Designing a minibinder against a bacterial RidA family protein

An arginine stands out from a helix at the centre of this site on a bacterial RidA family protein, with small alanines and glycines beside it and acidic side chains nearby. The starting design is a 64-residue minibinder that faces it mainly with its second helix and second strand.

Target sequence: MSIDVIIPEEDRKTYESWHFAPAVRHAGLVCLSGVIGTGDTPLEEFRNAWAKVGRVLAEAGLGYGDIIDTTLYLVGLREHAADMSRAKDEVIAAPYPASTWIGVSELIRPGARAEIKVMARVPAKQG

Starting binder: DSSDDSDDFANVYAIVRDGDKVVRKAKFRLPKSNKKMIKDIVKYSVRATRKYFGPDYTVEIIIR

In silico complex, binder last:
Amino acid sequence: MSIDVIIPEEDRKTYESWHFAPAVRHAGLVCLSGVIGTGDTPLEEFRNAWAKVGRVLAEAGLGYGDIIDTTLYLVGLREHAADMSRAKDEVIAAPYPASTWIGVSELIRPGARAEIKVMARVPAKQG
Amino acid sequence: DSSDDSDDFANVYAIVRDGDKVVRKAKFRLPKSNKKMIKDIVKYSVRATRKYFGPDYTVEIIIR
Repeated sequence: MSIDVIIPEEDRKTYESWHFAPAVRHAGLVCLSGVIGTGDTPLEEFRNAWAKVGRVLAEAGLGYGDIIDTTLYLVGLREHAADMSRAKDEVIAAPYPASTWIGVSELIRPGARAEIKVMARVPAKQG
Repeated sequence: DSSDDSDDFANVYAIVRDGDKVVRKAKFRLPKSNKKMIKDIVKYSVRATRKYFGPDYTVEIIIR
């Protein structure tokens, strides 16, 4: 019995070098590794991060509407919360997932302002 | 700052069918300018359908 490891093509090198999966799918759940985006502004960075979440979900056969839980790790939490809220609300719609927002002193990638941690569920097939 | 950025976004739908029956829908909202991400999401949605549903299922991609 093996874990279903979900690896978009652009993440293969990181998976093999840093030894973490972009996502794993098991027992009707998909757990994503934390996602860090890039951008010239905080809003661009956060939009990029959410887009990358979407790309991993697509490889898992899911979409944003399958997200059931998010944890948002932010450097400068109160400074960046508005931009993160906007980026999230552009892609997350009702019914809303469970959510935690937490400030951190730094993230593993130098200069990153946010890391997005997501869990999704696999819907039952119809038919 | 009350301007609505929704005109700058595309909605990508991946619709999986067993014959005529829809068995799965996934929705992605993405900036239209992020053409590479849109292409990747389409490619990965199609590949995921093959992997998780198999060859008797089809996927329709709709971008609006």

All structures and binding outcomes here are predictions from a modelled interface, and none is measured. Each round alters the baseline, meaning the best design so far. Target residues are labelled as such, and all others belong to the binder.

1. Q: Arg24 pairs with target Asp66, Tyr44 spans target Pro8 to Glu10 and the central helix, Lys51 pairs with target Asp4, and Phe53 touches target Lys125. With Arg24Ile, Tyr44Asn, Lys51Tyr and Phe53Tyr, is the binder predicted to become less sticky?
A: Yes, far less sticky in the model, which finds no reliable placement. Removing salt bridges may contribute, but no single substitution can be blamed.

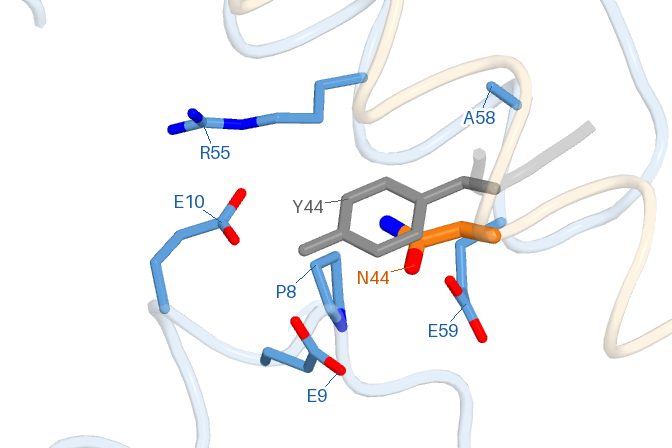
Tyr44Asn overlaid on the baseline pose near target Glu10, Arg55 and Glu59, with the old side chain gray, the new one orange and target residues blue. Each close-up shows one of several predicted models, with close polar atoms joined by dashes; some don't hold up in repeat predictions, and the text doesn't count them.

2. Q: Ser45, on the second helix, grazes target Ala58. Does Ser45Gln weaken or strengthen predicted binding?
A: It greatly weakens predicted binding, leaving no convincing complex. A longer polar side chain probably finds no partner against this nonpolar spot.

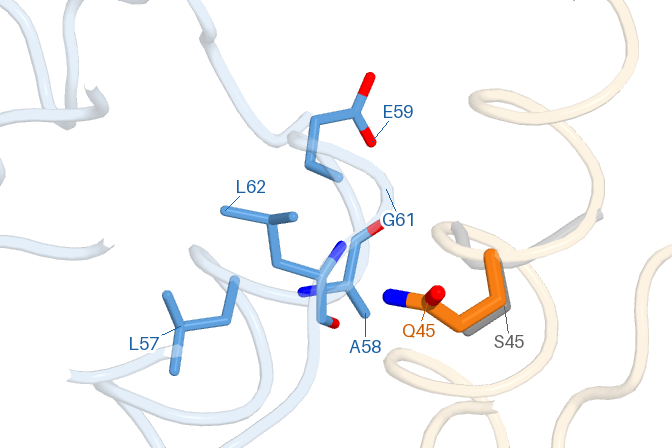
Ser45Gln overlaid on the baseline pose near target Ala58 and Leu62.

3. Q: Ile41, on the same helix, rests against target Gly54, Arg55 and Ala58. Should Ile41Asn be considered a predicted gain-of-binding variant?
A: No, the predicted loss is large, and the binder's placement becomes uncertain. Burying an amide in place of a hydrocarbon is likely costly.

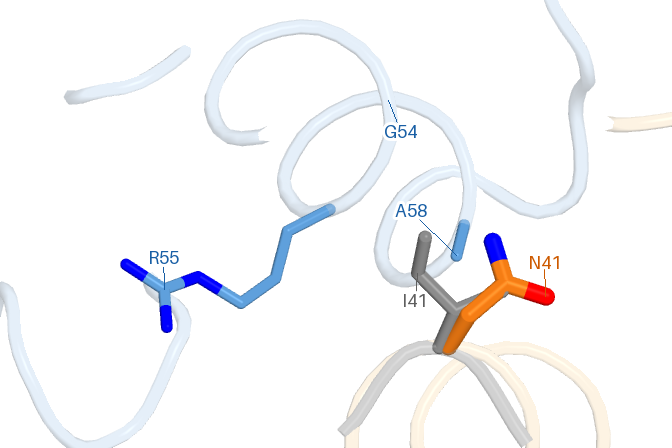
Ile41Asn overlaid on the baseline pose near target Gly54, Arg55 and Ala58.

4. Q: Lys27 and Arg29, on the second strand, skim target Tyr64, while Tyr44 hydrogen-bonds to target Glu9 and Glu10, and Phe53 meets target Lys125. True or false: Lys27Tyr, Arg29His, Tyr44His and Phe53Gln together strengthen predicted binding.
A: False; predicted binding gets much weaker. His44 hydrogen-bonds to target Glu59 instead, and Gln53 has no lasting contact. Salt bridges to target Glu9 and Asp66 also vanish, which may explain part of the combined loss.

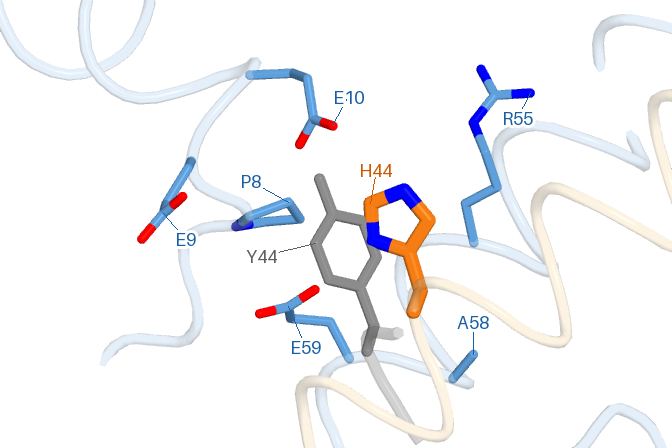
Tyr44His beside target Glu10, Arg55 and Glu59.

5. Q: Tyr52, late in the second helix, hydrogen-bonds to target Asp4 and lies against target Arg25 and Ala60. Does Tyr52Val make the modelled binder less sticky?
A: Yes, it is predicted to be far less sticky, with no dependable pose. Valine presumably lacks the reach and the hydroxyl to bridge these residues.

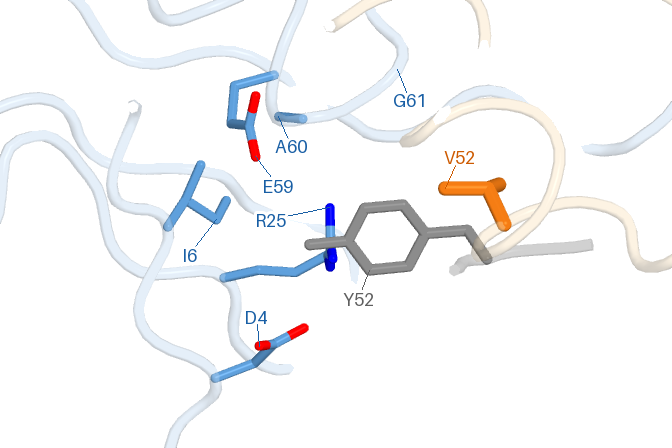
Tyr52Val overlaid on the baseline pose near target Asp4, Arg25 and Ala60.

6. Q: Phe9, on the first strand, leans on target Glu90. Does Phe9Ile weaken or strengthen predicted binding?
A: Neither; the prediction is about steady, and the starting design remains the baseline. Ile9 only brushes target Glu90, while Lys36 gains a salt bridge to target Glu10. The ring seems dispensable.

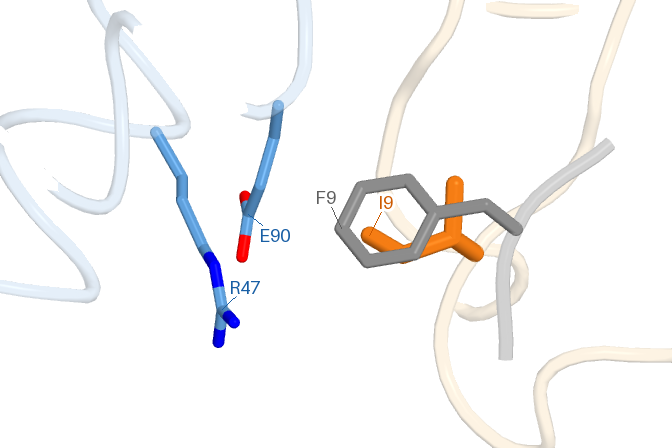
Phe9Ile beside target Arg47 and Glu90.

7. Q: Asp5 pairs with target Arg47 and Arg86, Val22 grazes target Gln126, Lys27 skims target Tyr64, and Tyr52 bridges target Asp4, Arg25 and Ala60. Should Asp5Thr, Val22Ile, Lys27Met and Tyr52Ile count as a predicted gain?
A: No, the computed loss of binding is large. Thr5 and Ile22 make no steady contact, and Ile52 keeps only target Ala60, although Met27 forms a backbone hydrogen bond with target Tyr64. Round 5 makes the missing tyrosine a plausible contributor.

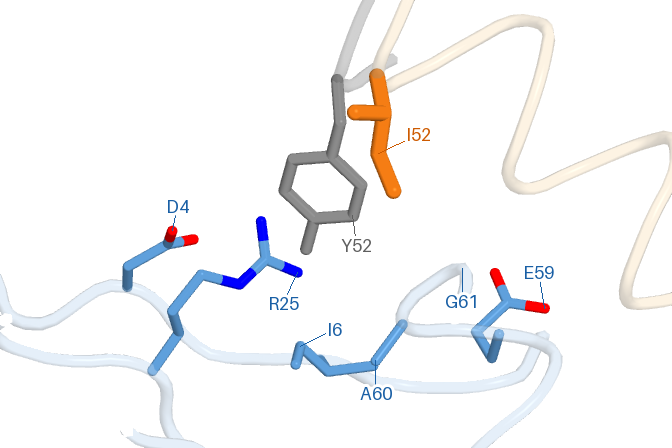
Tyr52Ile beside target Asp4, Arg25 and Ala60.

8. Q: Asp8, on the first helix, has no stable contact, Ala26 on the second strand skims target Leu62, and Ser45 and Ala48 lightly touch target Ala58. True or false: Asp8Phe, Ala26Leu, Ser45Ala and Ala48Gly strengthen predicted binding.
A: True, predicted binding improves, and all four enter the baseline. Phe8 settles against target Arg47 and Leu26 against target Leu62, while Ala45 and Gly48 keep only light contact. Added nonpolar packing probably helps, though the credit belongs to the set.

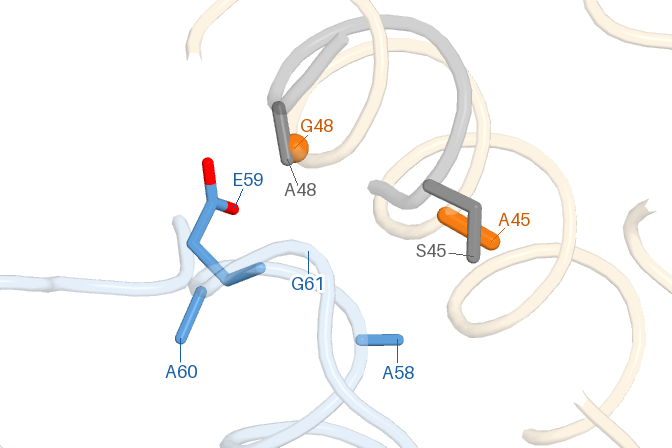
Ala48Gly and Ser45Ala beside target Ala58, Glu59, Ala60 and Gly61.

9. Q: Met37, on the second helix, lies across target Ala51, Lys52 and Arg55. With Met37Val, is the binder expected to become less sticky?
A: Yes, less sticky in the model. Val37 no longer reaches target Lys52, and a short, branched side chain may follow this surface less well than flexible methionine.

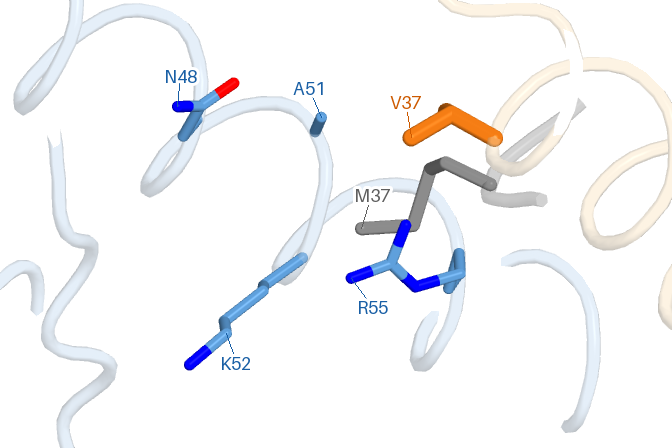
Met37Val beside target Ala51, Lys52 and Arg55.

10. Q: Starting again from Met37 against target Ala51, Lys52 and Arg55, does Met37Ile weaken or strengthen predicted binding?
A: It weakens predicted binding. Ile37 keeps the same partners, so local contacts do not explain the drop. Branching may shift the helix, since Lys51 loses its salt bridge to target Asp4.

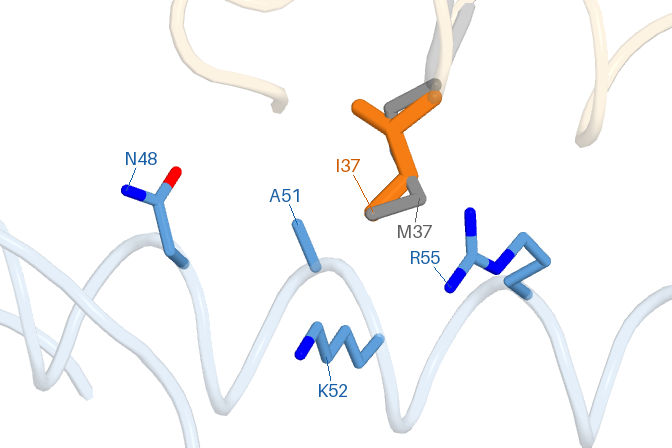
Met37Ile beside target Ala51, Lys52 and Arg55.

11. Q: Leu30, on the second strand, sits against target Ala51. Should Leu30Tyr be considered a predicted gain-of-binding variant?
A: No, predicted binding falls sharply. Tyr30 keeps that contact and adds a hydrogen bond to target Tyr64, but Phe8 leaves target Arg47 and Met37 leaves target Lys52. The larger ring probably disturbs the surrounding fit.

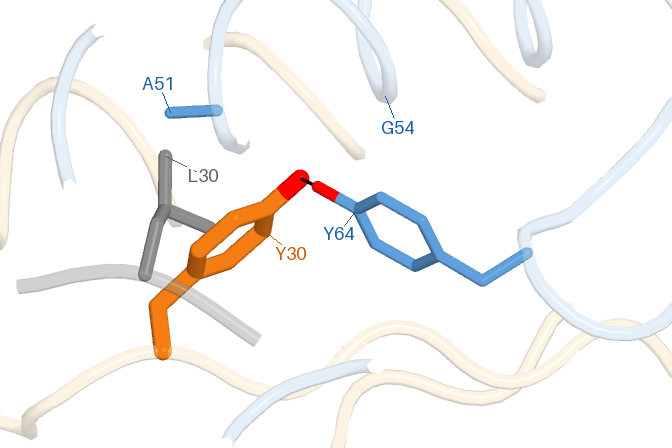
Leu30Tyr beside target Ala51, Gly54 and Tyr64.

12. Q: Arg24, on the second strand, pairs with target Asp66, touches target Pro123 and lies near the like charge of target Arg121. True or false: Arg24Asn strengthens predicted binding.
A: False; predicted binding gets weaker. Asn24 merely grazes target Gly61 and Pro123. Losing the salt bridge apparently outweighs any relief from repulsion.

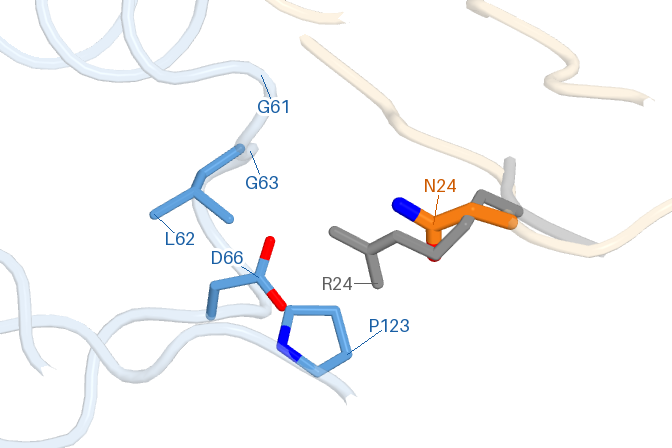
Arg24Asn beside target Gly61, Asp66 and Pro123.

13. Q: Tyr44 covers target Pro8, Glu10, Arg55, Ala58 and Glu59, and hydrogen-bonds to target Glu10 and the backbone of target Glu9. Does Tyr44Ala make the modelled binder less sticky?
A: No, it is predicted to become stickier, and Ala44 joins the baseline. It touches only target Ala58 and Glu59, but Asp40 now packs against target Glu10, binder Arg47 packs against target Glu59, and Tyr52 hydrogen-bonds to target Asp4. A small side chain may let the whole helix seat better.

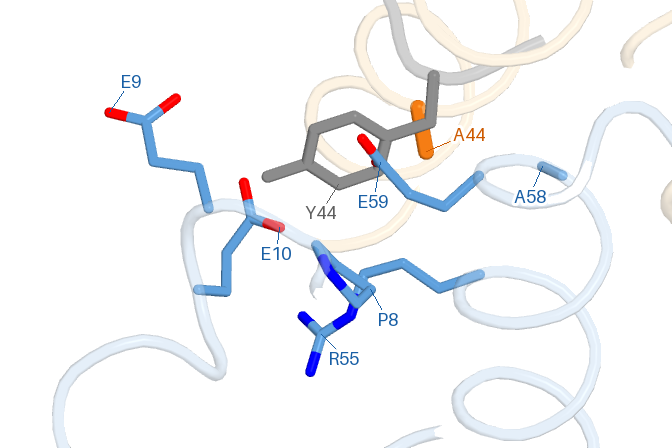
Tyr44Ala beside target Glu10, Ala58 and Glu59.

14. Q: Leu26 meets target Leu62, Ala44 and Gly48 face target Ala58 and Glu59, and Lys51 pairs with target Asp4. Do Leu26His, Ala44Tyr, Gly48Ala and Lys51Arg weaken or strengthen predicted binding?
A: They greatly weaken predicted binding. His26 adds a hydrogen bond to the backbone of target Gly63, Tyr44 recovers its old contacts, and Arg51 keeps the salt bridge. However, the packing gained by binder Asp40 and Arg47 disappears. Reversing round 13 likely contributes, while the other substitutions' effects are unresolved.

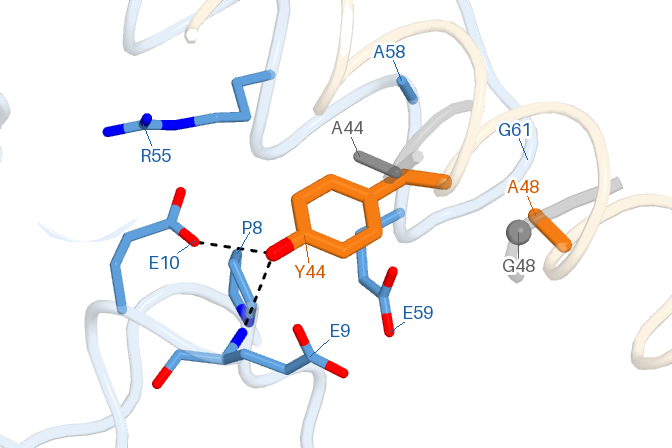
Ala44Tyr and Gly48Ala beside target Glu10, Ala58, Glu59 and Gly61.

15. Q: Phe8 touches target Arg47, Met37 and Ile41 meet target Arg55, and Ala44 rests on target Ala58 and Glu59. Should Phe8Tyr, Met37Ile, Ile41Val and Ala44Asn count as a predicted gain?
A: No, the predicted effect is about neutral, and the baseline stands. Asn44 hydrogen-bonds to target Glu10 and the backbone of target Arg55, and Asp5 pairs with target Arg47 and Arg86. These gains may offset losses such as the salt bridge from Asp40 to target Arg55.

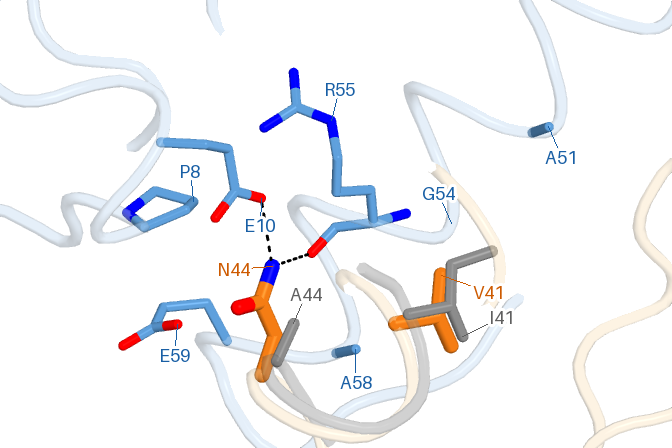
Ala44Asn and Ile41Val beside target Glu10, Arg55 and Ala58.

16. Q: The same baseline positions face target Arg47, Arg55, Ala58 and Glu59. True or false: Phe8Leu, Met37Ile, Ile41Val and Ala44Met strengthen predicted binding.
A: False; predicted binding gets weaker. Leu8 scarcely reaches target Arg47, and Met44 packs broadly without hydrogen bonds. Only positions 8 and 44 differ from round 15, suggesting that the missing ring, the bulkier residue at 44, or both are responsible.

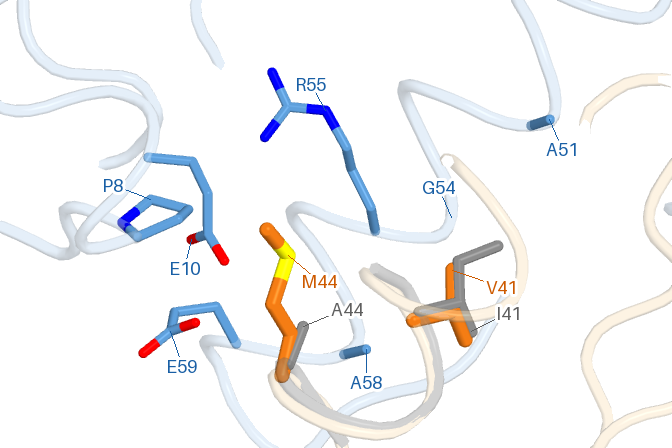
Ala44Met and Ile41Val beside target Pro8, Arg55 and Ala58.

17. Q: Phe28, on the second strand, covers target Gly54, Ala58, Gly63 and Tyr64. With Phe28Tyr, is the binder expected to become less sticky?
A: No, it is about equally sticky in the model, and Phe28 stays. Tyr28 preserves the packing and adds a hydrogen bond to the backbone of target Leu62, which perhaps only repays the cost of taking its hydroxyl out of water.

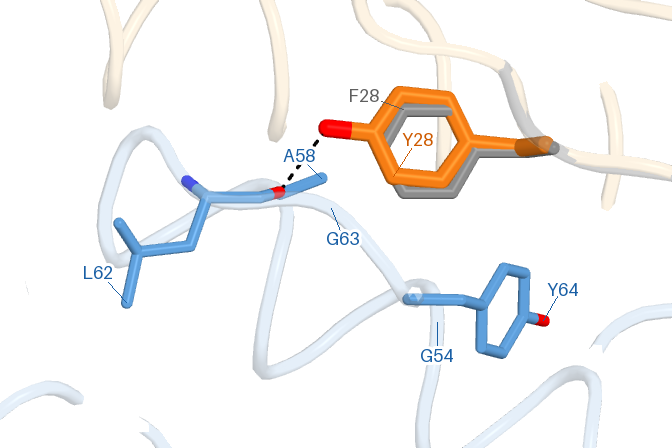
Phe28Tyr beside target Gly54, Ala58, Leu62 and Tyr64.

18. Q: Ala45 lightly touches target Ala58. Does Ala45Leu weaken or strengthen predicted binding?
A: Neither; predicted binding is roughly steady, and Ala45 stays. Leu45 presses against target Ala58 while Leu30 loses target Ala51, possibly an even trade. This suggests that glutamine's problem in round 2 is more polarity than size, although the baselines differ.

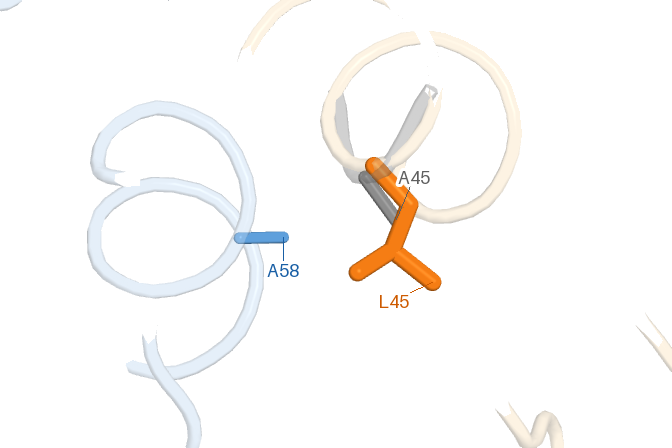
Ala45Leu beside target Ala58.

The best design is that of round 13, carrying Asp8Phe, Ala26Leu, Tyr44Ala, Ser45Ala and Ala48Gly. Its interface is confidently modelled, and it is predicted to bind far better than the starting design.

Final binder: DSSDDSDFFANVYAIVRDGDKVVRKLKFRLPKSNKKMIKDIVKAAVRGTRKYFGPDYTVEIIIR

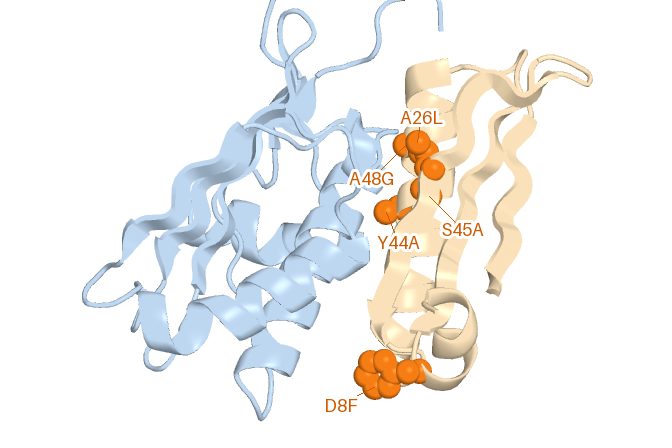
The final complex, with the target pale blue, the binder pale orange and side chains that differ from the start as orange spheres.

Against this target, the predictions favor nonpolar cover for target Ala51, Gly54, Ala58 and the stalk of target Arg55. That means leucine at binder position 30, flexible methionine at 37, isoleucine at 41, and phenylalanine or tyrosine at 28. They prefer alanine to tyrosine at 44 and accept alanine or leucine at 45. Phe8, Leu26 and Gly48 are favored as part of a group, with their separate contributions unknown.

Around this core, the predictions favor Arg24 opposite target Asp66 and Tyr52 reaching target Asp4, Arg25 and Ala60. The best model also pairs Asp40 with target Arg55, binder Arg47 with target Glu9 and Glu59, and Lys51 with target Asp4, though no round tests these alone.

The predictions argue against asparagine at 24 or 41, glutamine at 45, tyrosine at 30, valine at 52, and valine or isoleucine introduced alone at 37. They favor the fit of the whole helix and strand over extra contacts from any one side chain.